Editing a minibinder against an Mth938-like domain-containing protein

The target is an Mth938-like domain-containing protein from Pseudomonadota, possibly one domain of it. Every structure and binding change described here comes from computation, not measurement.

Target sequence: MKFSEEGKNTEQRIQAYGEDWVRINNQQLNQACIVSHNQLLTDWKVTHFSQLEPVQLKTLLDCDADVFIIGTGKKQQLPSPTIHRALIEQGKGFEIMTTAAACRTYNVLLGEGRKVACALFFDTGLVA

Starting binder: FEHLKRKFLEKIRTSSPEDAKIAFEDFAHLLRILFRLNRTKEFYEASSKAYRRLKKVLEERLQ

This is the structural model for those sequences.
Amino acid sequence: MKFSEEGKNTEQRIQAYGEDWVRINNQQLNQACIVSHNQLLTDWKVTHFSQLEPVQLKTLLDCDADVFIIGTGKKQQLPSPTIHRALIEQGKGFEIMTTAAACRTYNVLLGEGRKVACALFFDTGLVA
Amino acid sequence: FEHLKRKFLEKIRTSSPEDAKIAFEDFAHLLRILFRLNRTKEFYEASSKAYRRLKKVLEERLQ
């Protein structure tokens, strides 16, 4: 296909979401992933937000974006001091929220034409 | 900016009380993100005014 740029303009909206799932690119996902205007990463090797380490955060921050959103699951969680410092030090916009709020906020920013990347975490496997 | 403010205000006015709370919380997240991208005094003042206006409208809906 010679015109891949067209896909970027109509692209990676979050089509639907629930408490522990999201639908992007006609795929229903229930494991941690990163979505941005031009890519969807489903092989991100972190399971839950509480397990996020700087090396894994780098995968999000390396995305082609000016704004980073992290959905921490059903409930908003606080980042570790190390993760929080890394987010501040990158010097771009970021916000941490529930995954449901992240889905809505990502779509709004994408619709405004902003370069946004969003990490989505789920509580799958945590509920005792 | 003004376009997003109007859209969220309409959502708060016309949605169920539960959805109005969600829309306000989403707007608050959006303002924090936008302020990180635009740190001018003008934007801070506009966003603060918008926050207060939408919060007041939400409170009227929850009475």

The 63-residue, three-helix binder rests mainly on its second helix. There, L30 lies against the target's V108 and L109, I33 against V67, I69, E95 and L109, and L37 against V67 and R114. Binder D26 forms a salt bridge with target R104, H29 and R32 pair with E95, and R36 hydrogen-bonds to the backbone of F94. From the first helix, L4 reaches the target's E112.

Edits are always to the binder, and the residues they contact belong to the target. Each design is built on and compared with the best so far, called the working design.

Design 1. The edits are H3→F and L30→N. H3, in the first helix, grazes E112, while L30 packs against V108 and L109. Computed for this pair: far weaker binding. No reliable pose emerges. A polar amide probably suits that hydrophobic patch poorly, though F3 may share the blame.

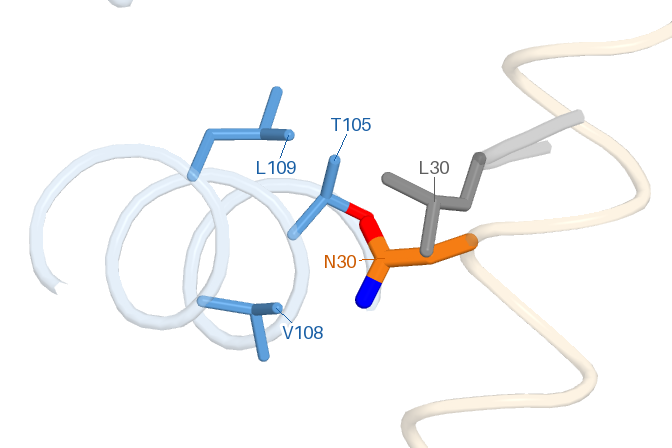
L30→N beside target T105, V108 and L109, with the old side chain gray, the new one orange and target residues blue. Each close-up shows one of several predicted models, with close polar atoms joined by dashes; a bond that most other predictions lack is treated as absent in the text.

Design 2. L30→M replaces the leucine on V108 and L109, and R36→L replaces the arginine that lies along G93 and F94 and bonds to the F94 backbone. This variant is predicted to be about as effective a binder as the working design. M30 keeps the leucine's contacts and adds T105, and binder F8 now meets V108. L36 keeps the packing but loses the hydrogen bond, so the added hydrophobic contact may offset that loss. Neither edit is kept.

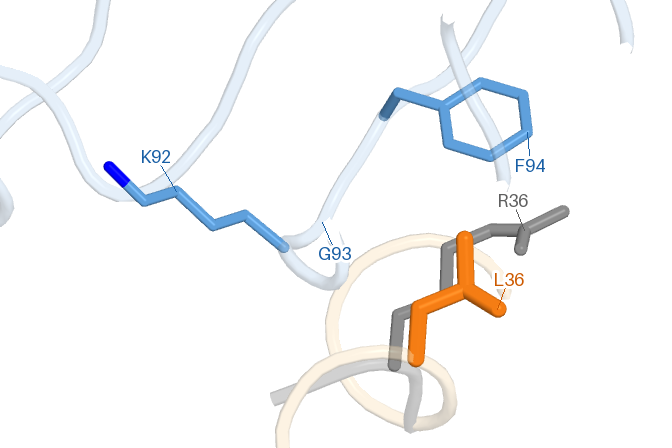
R36→L beside target K92, G93 and F94.

Design 3. K7→R changes a first-helix residue with no lasting target contact, and R36→Q changes the arginine at G93 and F94. In the model, the variant engages the target more strongly than the working design does. R7 only brushes V108, while Q36 rests on G93 and preserves the bond to the F94 backbone. A shorter, neutral side chain may make that bond more economically, but the edits are not tested apart. Both are carried forward.

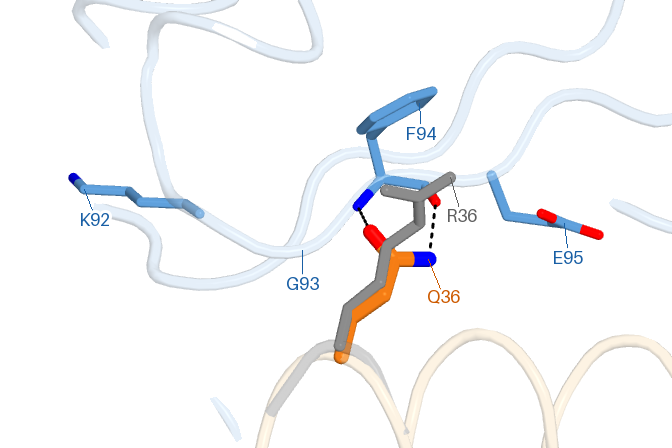
R36→Q beside target K92, G93, F94 and E95.

Design 4. I33→P and Q36→I both fall in the second helix, where I33 sits among V67, I69, E95 and L109 and Q36 bonds to F94. The computed result is much weaker binding. P33 no longer reaches V67 or I69, I36 cannot make the backbone bond, and binder H29 loses its bond to E95. New contacts from L4, L34 and L37 do not compensate. Proline likely distorts the helix as well as leaving the hydrophobic site underfilled.

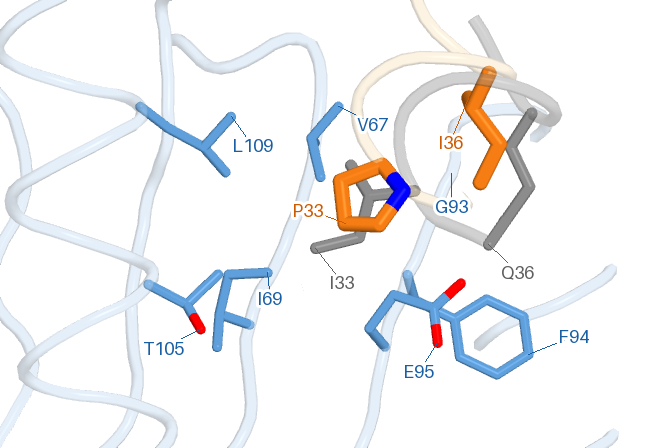
I33→P and Q36→I with target V67, I69, G93, F94, E95, T105 and L109.

Design 5. F1→R alters the N-terminal residue, which has no regular contact, and L34→Y alters a second-helix leucine that just skims L109 and R114. The variant is predicted to be a stronger binder than the working design. Y34 packs against L109, E112 and R114 and hydrogen-bonds to E112, which binder L4 no longer contacts. R1 sits near the like-charged R114, so the larger ring at 34 is the more plausible source of the gain, though it is not isolated. Both edits join the working design.

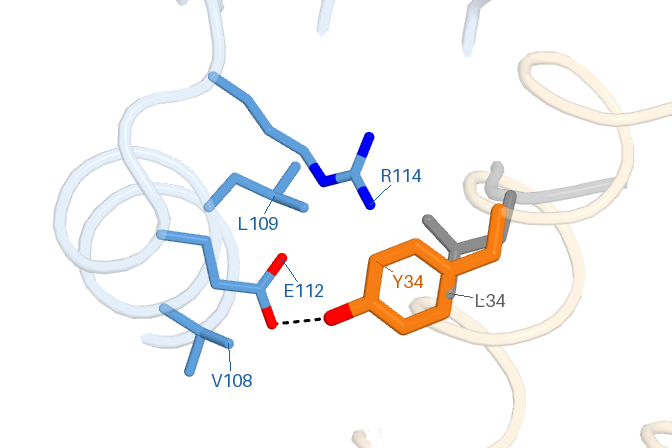
L34→Y beside target V108, L109, E112 and R114.

Design 6. The edits are L4→R, where the leucine now only grazes V108, and R39→P, in a loop without steady target contact. The modelled variant holds the target about as strongly as the working design. R4 lies against V108 and E112 and forms a salt bridge with the latter, while P39 stays out of the interface. An exposed ion pair may gain little over contact with water. The working design stands.

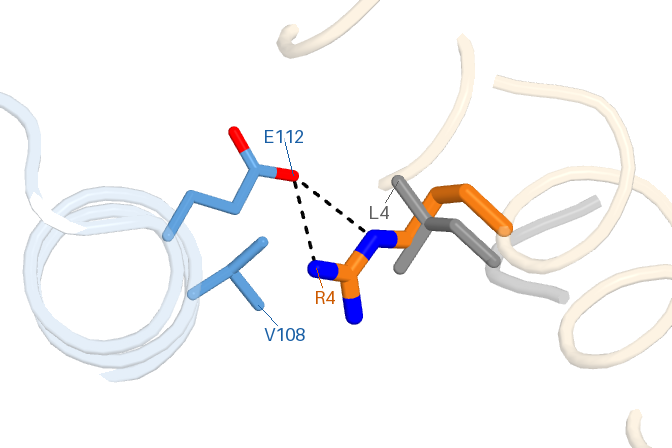
L4→R beside target V108 and E112.

Design 7. E10→G in the first helix and K55→R in the third replace residues that make no consistent contact with the target. Computed for these edits: essentially unaltered binding. The new residues make none either, which probably explains the result. Neither is retained.

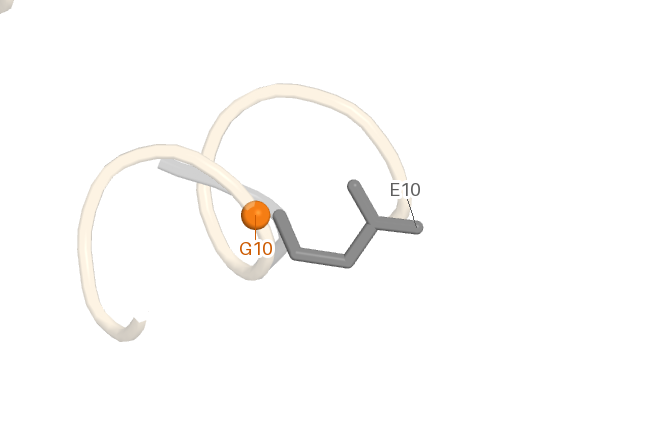
E10→G, with no target residue near enough to draw.

Design 8. L4→R, at the edge of V108, is paired with T40→S, a loop position off the interface. The variant is expected to bind about as well as the working design. R4 again meets V108 and bridges to E112, and S40 forms no steady contact. With a different partner edit, the bridge still brings no clear benefit, and the pair is set aside.

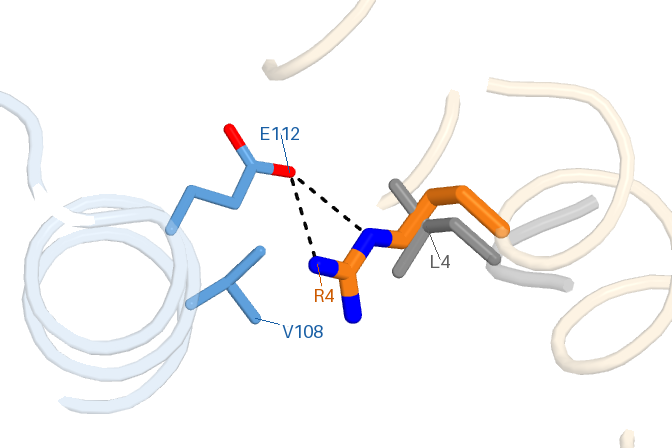
L4→R with target V108 and E112.

Design 9. R7→P replaces an arginine that brushes V108, and I33→K replaces the isoleucine among V67, I69, E95 and L109. The variant is predicted to engage the target far less strongly than the working design. The model cannot place it with confidence. Burying a charge among hydrophobic side chains is likely costly, and proline may also disrupt the first helix.

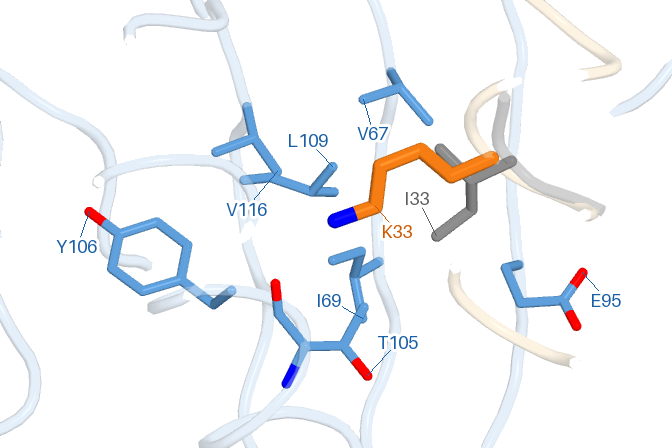
I33→K laid onto the earlier design's pose, with target V67, I69, E95, T105, Y106, L109 and V116.

Design 10. D26→Q replaces the aspartate paired with R104, and L37→Q replaces the leucine that in the working design rests on R114. Computed binding is far weaker. Q26 trades the salt bridge for a bond to the R104 backbone, and Q37 hydrogen-bonds to R114 instead of packing against it. Binder Q36 gains a bond to E95, but H29 loses its own and I33 leaves I69. The new hydrogen bonds seem poor substitutes for charge pairing and hydrophobic packing.

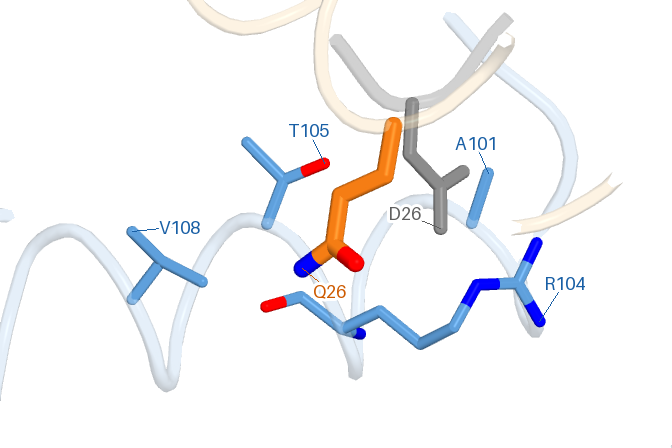
D26→Q beside target A101, R104, T105 and V108.

Design 11. L4→R, beside V108, now comes with R53→E, a charge reversal at a third-helix position that does not regularly meet the target. The prediction is a binder roughly equal to the working design. R4 repeats its V108 contact and E112 bridge, and E53 remains uninvolved. This supports the view that the bridge adds little. Neither edit is adopted.

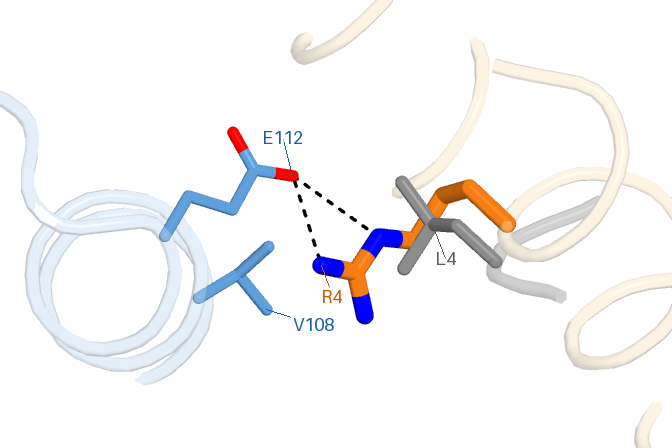
L4→R near target V108 and E112.

Design 12. The edits are D26→N, at the salt bridge with R104, and L37→F, at the contact with R114. In the model, this variant engages the target much less strongly than the working design. No trustworthy pose is found. Asparagine keeps the shape of aspartate but not its charge, so losing the bridge is a plausible cause, as is the poor fit of a rigid ring at 37.

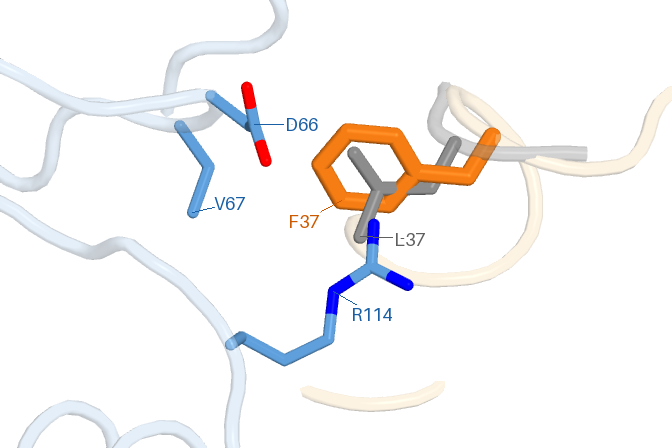
L37→F beside target D66, V67 and R114.

Design 13. R32→K changes the arginine bridged to E95, and L37→R changes the leucine on R114. Computed for the pair: far weaker binding. The pose is too uncertain to read contacts from. Lysine preserves the charge at 32, so suspicion falls more on R37, which would bring a positive charge up against R114.

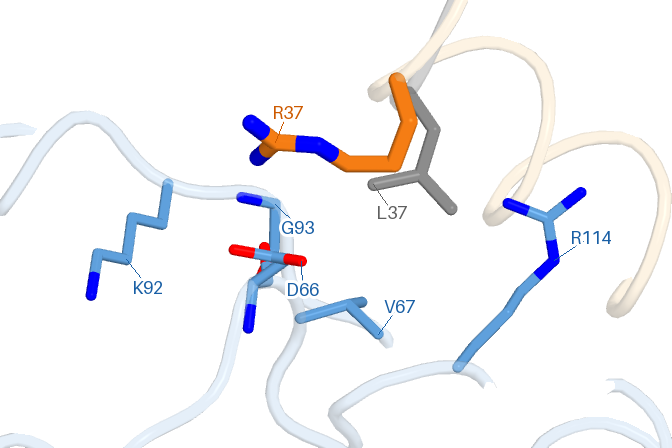
L37→R laid onto the earlier design's pose, with target D66, V67, K92, G93 and R114.

Design 14. Y34→F removes the hydroxyl from the ring that contacts L109, E112 and R114, and L37→M replaces the leucine on R114. The variant is predicted to be about as effective as the working design. F34 keeps only L109, and M37 still packs against R114. Binder H3 and L4 take up contact with E112, perhaps making up for the lost tyrosine bond. Methionine, flexible and nonpolar, appears to stand in for leucine. The working design is unchanged.

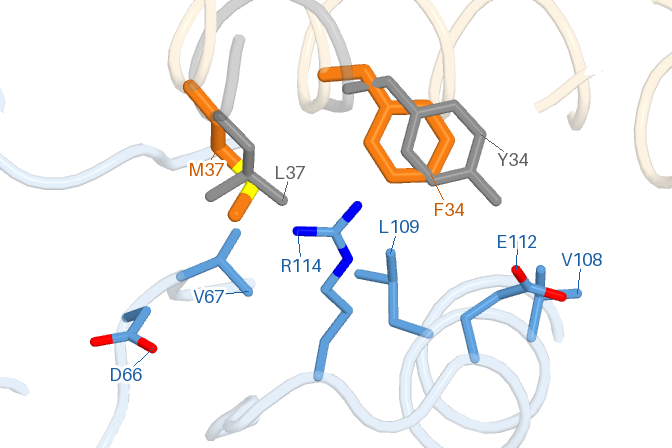
Y34→F and L37→M with target D66, V67, V108, L109, E112 and R114.

Design 15. L4→E replaces the leucine grazing V108, and L37→V shortens the side chain on R114. The modelled variant engages the target less strongly than the working design. E4 sits near the like-charged E112, V37 hardly reaches V67 and R114, and binder I33 loses I69. Repulsion and looser packing may both contribute.

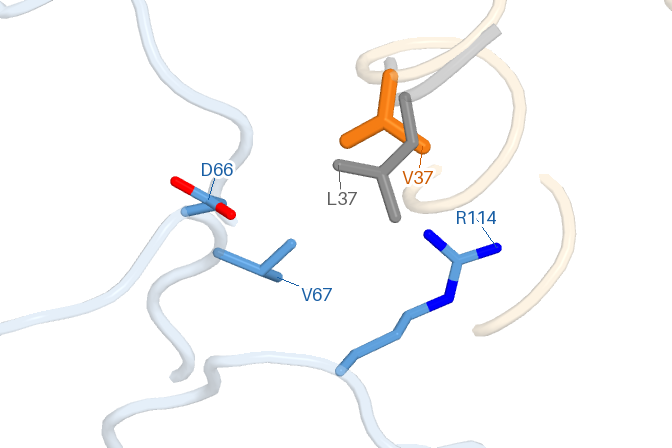
L37→V beside target D66, V67 and R114.

Design 16. R32→F and L37→W put aromatic rings in place of the arginine bridged to E95 and the leucine on R114. The computed outcome is weaker binding. F32 touches E95 but cannot pair with its charge. W37 packs against D66, V67 and R114 and bonds to the D66 backbone, while binder Y34 gives up E112 to H3 and L4. The added contacts apparently do not repay the lost bridge and the rearrangement.

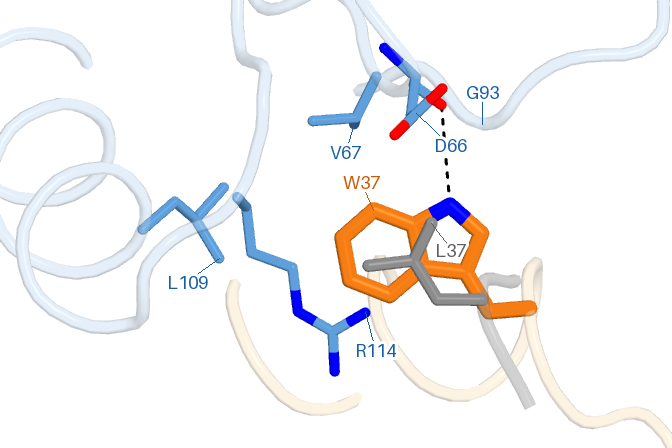
L37→W beside target D66, V67, G93, L109 and R114.

Design 17. I33→H changes the residue among V67, I69, E95 and L109, and L37→D changes the one on R114. The variant is predicted to be a far weaker binder than the working design. It has no dependable pose. Although D37 could in principle pair with R114, both edits put polar groups where aliphatic side chains sat, probably undoing the hydrophobic packing.

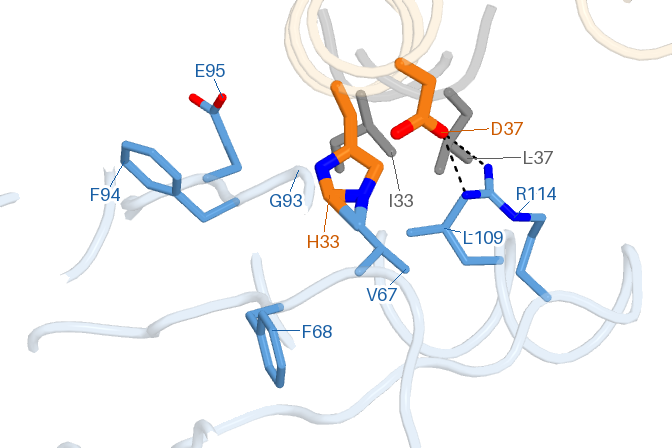
I33→H and L37→D with target V67, F68, G93, F94, E95, L109 and R114.

The best overall is design 5, carrying F1→R, K7→R, L34→Y and R36→Q. It is predicted to bind far better than the start, with a confidently modelled interface.

Final binder: REHLKRRFLEKIRTSSPEDAKIAFEDFAHLLRIYFQLNRTKEFYEASSKAYRRLKKVLEERLQ

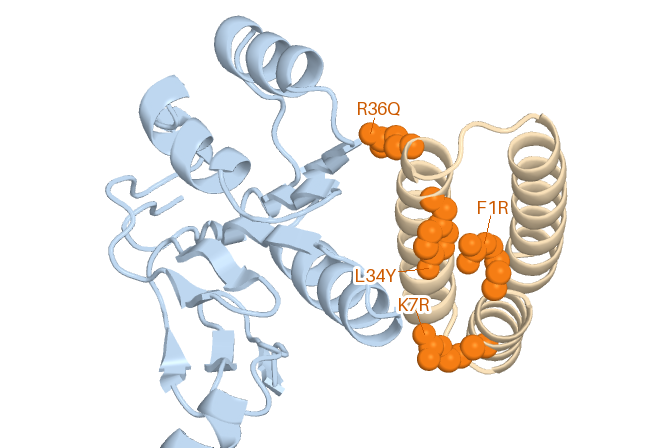
The whole final complex, with the target pale blue, the binder pale orange and side chains that differ from the start as orange spheres.

The predictions favor an unbroken second helix with a hydrophobic middle, although paired edits leave individual contributions uncertain. That means leucine or methionine at binder position 30 against the target's T105, V108 and L109, isoleucine at 33 against V67 and I69, and leucine or methionine at 37 against R114. An aromatic ring suits 34, beside L109, with tyrosine also reaching E112. Around this middle, the favored binder keeps D26 for R104, H29 and R32 for E95, and glutamine at 36 for the F94 backbone.

The predictions disfavor designs with polar or charged residues at 30, 33 or 37, a shorter or aromatic side chain at 37, proline within the contacting helices, or loss of the charge at 26 or 32. An extra salt bridge from position 4 and edits away from the interface offer no clear predicted gain.